Shaping a minibinder against a halobacterial HxlR-type protein

A tryptophan stands out on one helix of the target, an HTH hxlR-type domain-containing protein from Halobacteria. Its indole ring offers both a broad nonpolar face and a hydrogen bond donor, and both helices of the 63-residue starting binder meet it.

Target: MSETTETDEVDRLPVWSAQEDWCAVTTGMDVIGYKWHPVIIDRLLKHERLRFNELSREIGGAITNKVLSSSLDDLEQKDLAKRTVINDKPVEVEYSLTERGRSLEPVIESLETWAANNFQPAESKAESIVDHER

Starting binder: SDLDYDELFKSLLKLFLDFVEKNGDKFDPELLADAFEIFMDFFFYAIDKYEEALEKKKKEKKS

Folding the sequences together gives this model.
């Protein structure tokens, strides 16, 4: 039977890769524009309501304002997050989860458990990285 | 210490399928699709962070 014949699978894929529609679908789906959605949802579960800059700080890392803005637009389009005007003068807006978005809390919990079982997330302490090195 | 991406993906897929078995009655198909996308987004996020940590270790060893 096959064992570590990843090589055989690779050979078949290149033969029909333009193909089988698989290559085109995989290439199109590999555009990673959504890797922040679970993090955004997690932070809104924890803090309930956040302004844009507060959410950016709670997420941290390398997320840009452009990516955060487009991610929030997408979550709003999916009816998972919502934007609420809390003041007119000056205009102030908060982001929160809809009821539909809150129902994804078990998804977030499952992912946190999965990450803990398979490796330490990058938000782990620098000491974890040092320990891994030793 | 190389991460086996196929096994990691299989474990995430199993987690998603267990999630669907346990919670699928509560979710319409569109919400389940959104949940699956969130599982996949986190998979790639975790891979990215693992690879960053790996590159950091390589640089420290080359000194």

All structures and binding effects described here are computed predictions, with no laboratory measurement behind them. The tryptophan is target W114. Target residues are always labelled as such, and the rest belong to the binder. Each trial modifies the baseline, the best design so far.

Trial 1 makes A35I and A53Y in helix 2. A35 only grazes target L104 and V107, and A53 has no steady contact. The variant is predicted to bind more avidly than the start and becomes the baseline. I35 rests against both target residues, Y53 brushes target A122, and the pose shifts. Isoleucine plausibly fills nonpolar space that alanine leaves empty, though either substitution could contribute.

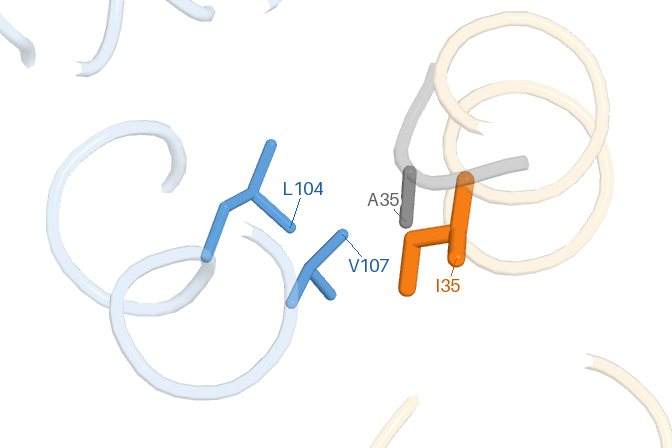
A35I beside target L104 and V107, with the old side chain gray, the new one orange and target residues blue. Only one of the repeated predictions is pictured each time, with dashes for its possible hydrogen bonds; the discussion ignores those that don't recur across predictions.

Trial 2 pairs F19Y in helix 1 with F44K in helix 2. F19 lies against target P106 and V107, and F44 against target V25 and M29. In silico, this looks like a large downgrade, and the baseline stays. The binder cannot be placed reliably, so there are no contacts to read. Both substitutions bring polar groups to nonpolar patches, a possible cause.

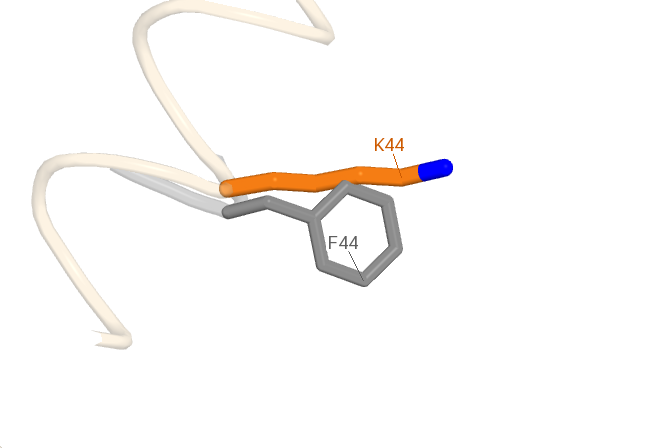
F44K, with the old binder laid onto the new pose and no target residue near enough to draw.

Trial 3 makes M40I and F42Y in helix 2. M40 has no lasting contact, while F42 sits among target P38, L111, W114 and A115. Engineered into the baseline, the pair tightens predicted binding and is kept. Y42 has the same neighbours and I40 still lacks a partner, so the contacts do not explain the gain.

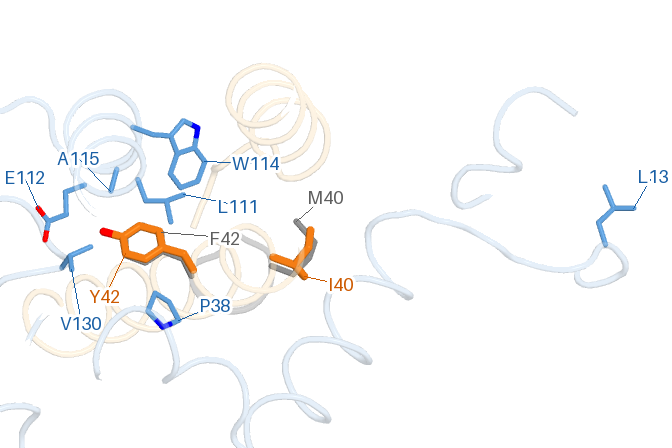
F42Y and M40I, with target residues including P38, L111, W114 and A115.

Trial 4 combines L12I in helix 1, F27Y in the connecting loop and D41G in helix 2. L12 touches target W114, F27 skims target S103, and D41 presses against target Y34, K35 and P38. The modelled grip is tighter than before, and all three join the baseline. I12 stays on target W114. Y27 contacts target S103 and L104 and hydrogen bonds to the serine's backbone, while G41 only brushes target Y34 and K35. The hydroxyl may anchor the loop, and losing aspartate may spare the cost of burying a charge, but their shares are unresolved.

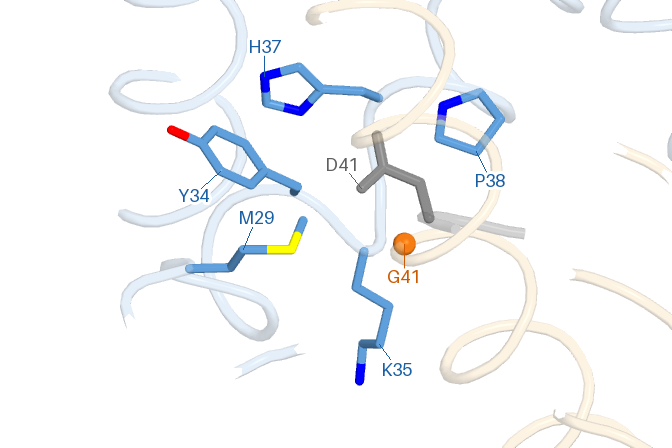
D41G with target M29, Y34, K35, H37 and P38.

Trial 5 makes A33E, D34I and K58E in helix 2. Only D34 has a steady partner, target K78. The variant is expected to bind about as well as the baseline, which stands. I34 keeps that contact, and both glutamates stay off the target. Nearby, E37 trades its salt bridge to target K78 for a hydrogen bond to target Y34, perhaps an even exchange.

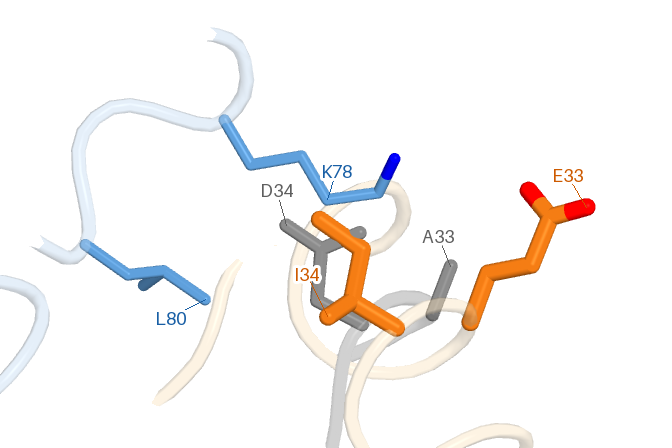
D34I and A33E with target K78 and L80.

Trial 6 combines I12L with I38H and Y53F in helix 2. The old residues touch target W114, P38 and E123, respectively. Computationally, this looks like a severe downgrade and is dropped. No dependable pose emerges. Polar histidine may suit the surface at target P38 poorly, but the three effects cannot be separated.

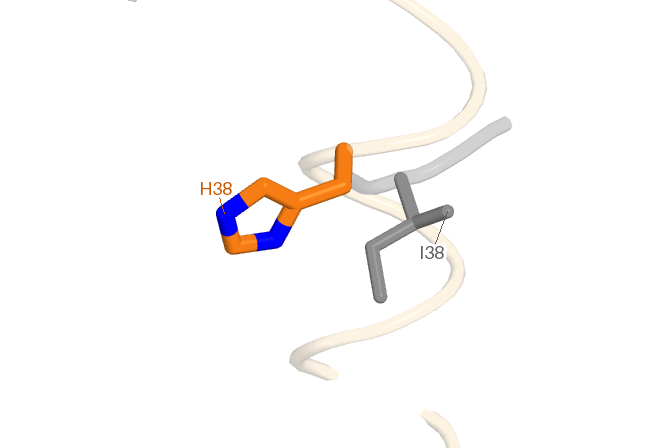
I38H, with the old binder overlaid on the new pose and no target residue within drawing range.

Trial 7 makes L13I, D34I and I38L. Binder L13, in helix 1, has no regular contact, D34 meets target K78, and I38 meets target P38. Built into the baseline, the set preserves predicted binding and is not retained. L38 additionally reaches target H37 and I41, I13 stays free, and I34 and E37 behave as in trial 5. Leucine seems an adequate nonpolar replacement here.

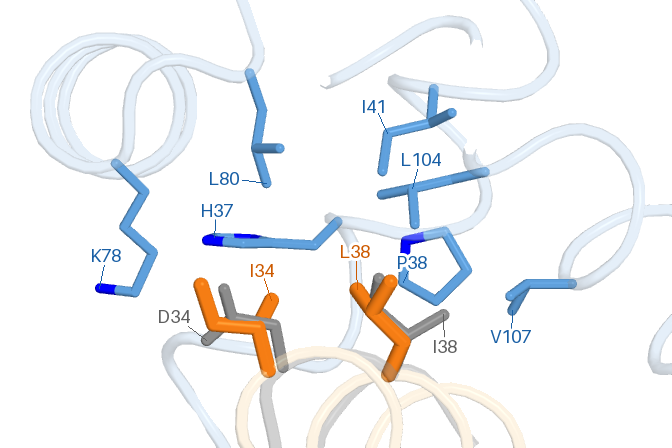
I38L and D34I, with target residues including H37, P38, I41 and K78.

Trial 8 pairs L3Y, in the N-terminal loop, with D34Q. L3 leans on target F119 and D34 on target K78. The computed grip is no tighter or looser, so the baseline holds. Both contacts survive, and Y3 adds packing and a backbone hydrogen bond to target N118. Near a chain end, such a bond may merely replace one with water.

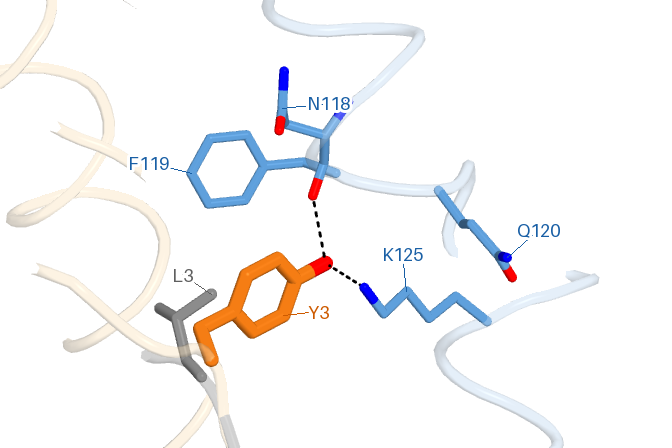
L3Y with target N118, F119, Q120 and K125.

Trial 9 makes I12V, L13E and I47K. I12 contacts target W114, binder L13 is free, and I47 in helix 2 grazes target W16. The variant is predicted to bind about as well as the baseline and is set aside. V12 still reaches the tryptophan, E13 brushes target S17 and E20, and K47 brushes target F119. The new charges are probably too peripheral to matter much.

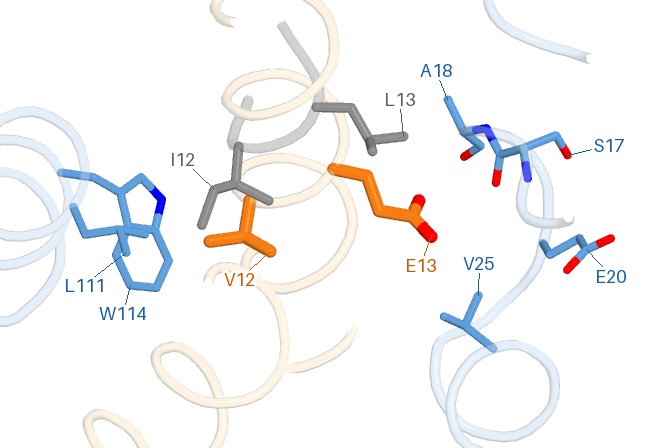
I12V and L13E, with target residues including S17, E20 and W114.

Trial 10 pairs L8Y in helix 1 with I38L. L8 rests on target N118 and F119, and I38 on target P38. Checked in silico, it looks like a major downgrade and is discarded. Y8 keeps both partners and hydrogen bonds to the backbone of target N118, and L38 broadens its contacts, but L3 loses target F119. Since I38L is tolerated in trial 7, suspicion falls on the bulkier Y8 displacing L3, although L8Y is not tested alone.

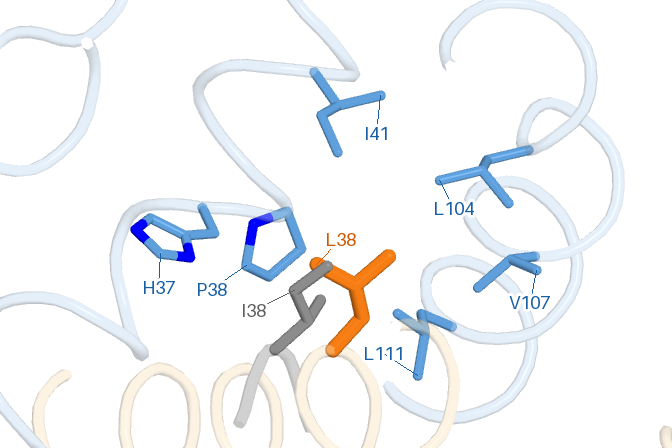
I38L, with target residues including H37, P38, I41 and V107.

Trial 11 makes Y5S and F19I in helix 1. Y5 lies on target W16, and F19 spans target P106 and V107. Introduced into the baseline, the pair greatly loosens modelled binding and is dropped. S5 has no steady contact, and I19 holds only target V107. Lost aromatic packing at either site or both is the likely cost.

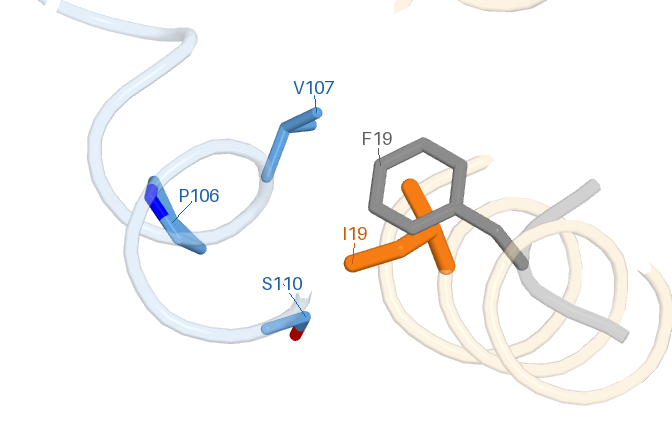
F19I with target P106, V107 and S110.

Trial 12 makes D18K in helix 1 and D48E in helix 2. D18 has no stable partner, while D48 lies against target K35 and forms a salt bridge with it. The predicted grip is essentially unchanged, and the baseline remains. K18 stays free and E48 keeps the bridge, suggesting that either acid can serve.

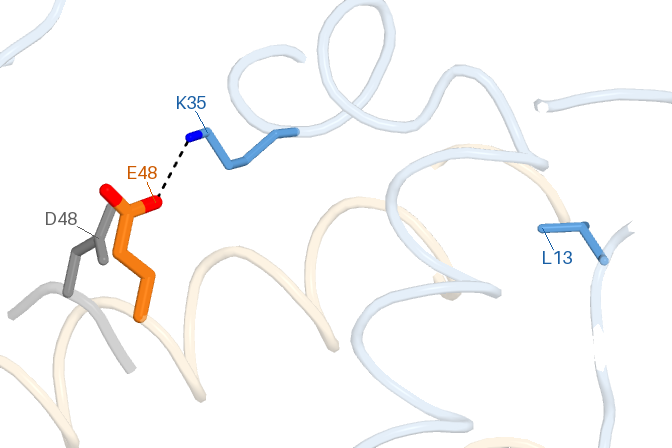
D48E with target L13 and K35.

Trial 13 combines F19Q with the reversion Y42F. F19 covers target P106 and V107, and Y42 sits among target P38, L111, W114 and A115. The variant is expected to bind less avidly than the baseline and is not kept. F42 retains those neighbours, but Q19 loses target P106, and Y27 loses its hydrogen bond to target S103. Poorer nonpolar cover at 19 may be responsible, as may the missing hydroxyl at 42.

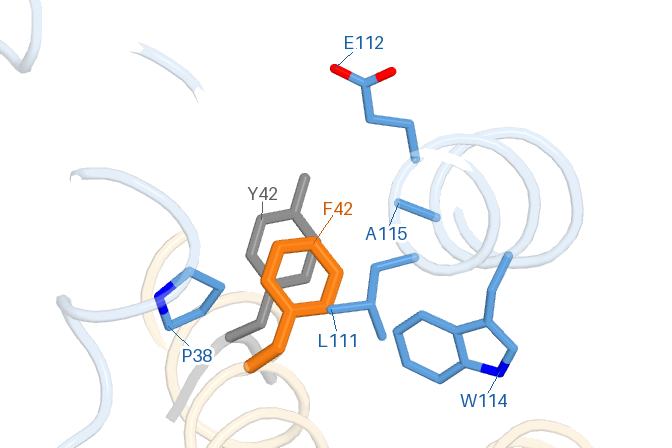
Y42F with target P38, L111, E112, W114 and A115.

Trial 14 makes F9Y in helix 1 and F39W and F44I in helix 2. F9 touches target W22 and V25, F39 touches target V107 and L111, and F44 nestles among target L13, W22, T26 and V31. By computation, this looks like a steep downgrade, and the baseline stays. The pose shifts, Y9 disengages, and I44 meets only target T26 and K35, while W39 keeps its partners. Leaving target W22 may be costly, though the larger W39 could also force the shift.

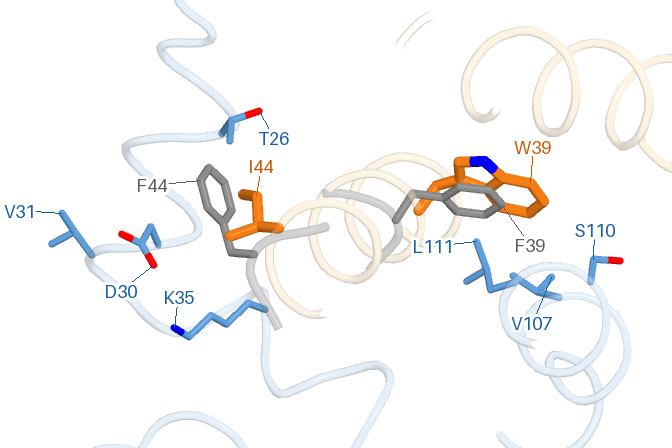
F44I and F39W, with target residues including T26, K35, V107 and L111.

Trial 15 makes D6P early in helix 1 and L31M early in helix 2. D6 contacts target Q19, and L31 contacts target R100 and L104. Added to the baseline, the pair preserves computed binding and is not adopted. P6 grazes target W22, and M31 adds target L80 to the old contacts. Methionine probably does leucine's job, and proline is generally least disruptive in a helix's first turn.

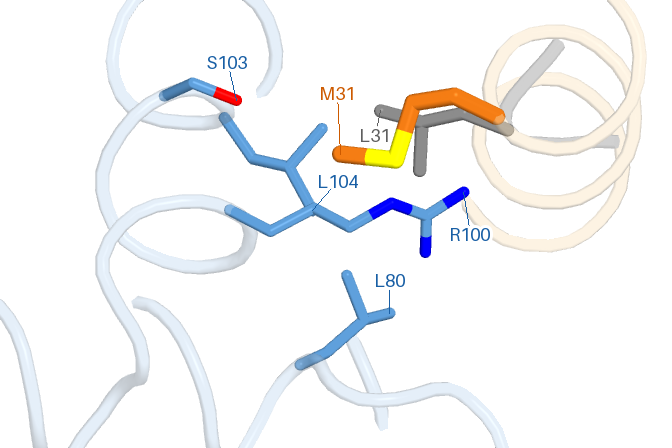
L31M with target L80, R100, S103 and L104.

Trial 16 pairs L15F in helix 1 with the reversion Y27F. L15 meets target L111 and W114, while Y27 touches target L104 and hydrogen bonds to target S103. The modelled grip is neither tighter nor looser, leaving the baseline in place. F15 lies on target T113 and W114, and F27 loses the bond and most of its packing. Either that bond matters little or F15 compensates.

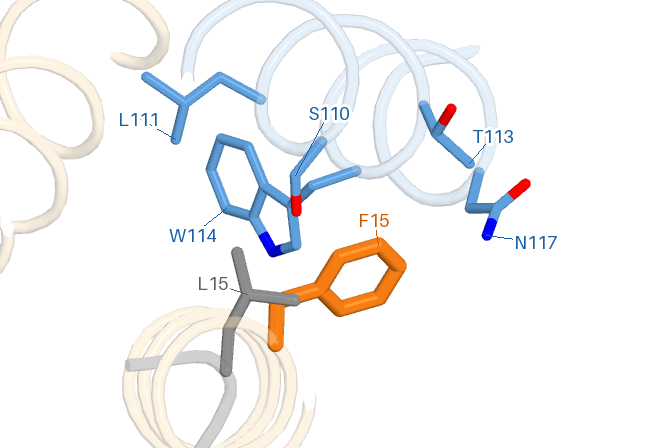
L15F, with target residues including L111, T113 and W114.

Trial 17 makes Y5V and the reversion Y53A. Y5 rests on target W16 and Y53 on target E123. The variant is predicted to bind about as well as the baseline, which stands. V5 only brushes target W22, and A53 has no steady contact. Both rings appear dispensable, which points indirectly to A35I for the gain in trial 1 and F19I for the loss in trial 11.

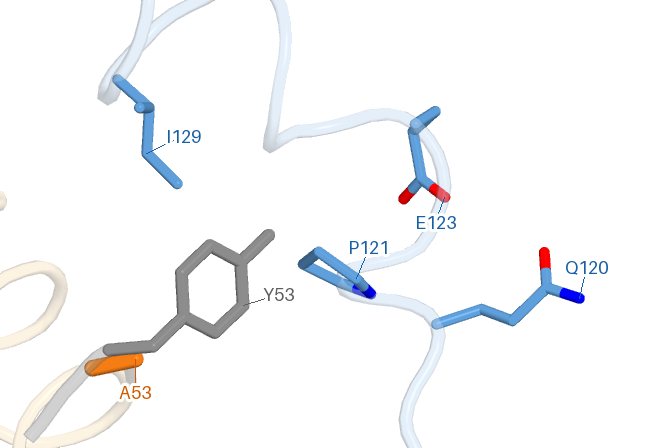
Y53A with target Q120, P121, E123 and I129.

The best design is the baseline from trial 4, predicted to bind far better than the start, with a confidently modelled interface. It carries L12I, F27Y, A35I, M40I, D41G, F42Y and A53Y.

Final binder: SDLDYDELFKSILKLFLDFVEKNGDKYDPELLADIFEIFIGYFFYAIDKYEEYLEKKKKEKKS

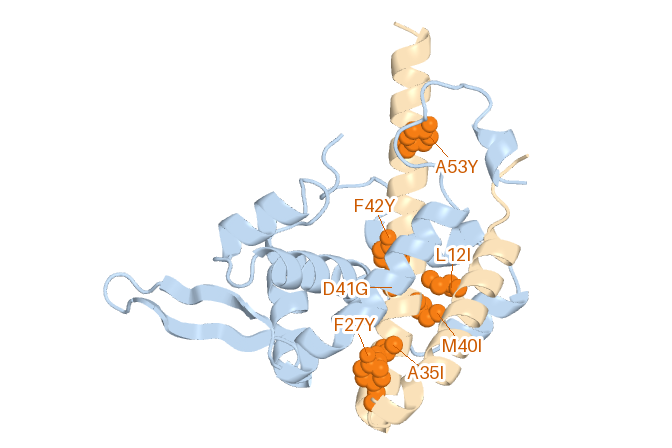
The final complex, with the target pale blue, the binder pale orange and side chains that differ from the start as orange spheres.

The predictions favor a broad nonpolar face against target L104, V107, L111 and W114. On the binder, that means isoleucine at 35, phenylalanine at 19 and 39, tyrosine at 42, and hydrophobic side chains at 12 and 15. They also favor leucine at 8 against target F119, an aliphatic residue at 38 against target P38, and phenylalanines at 9 and 44 against target W22. Y27, I40 and G41 belong to improved combinations, though, as throughout, no substitution is tested alone.

Around that core, either acid at 48 can pair with target K35, and positions 3, 6, 13, 31, 34 and 53 accept changes with little predicted effect. Extra contacts or hydrogen bonds do not reliably help. The predictions favor avoiding what the weaker variants contain: replacements for F19 or F44, histidine at 38, and bulkier aromatic side chains at 8, 9 or 39.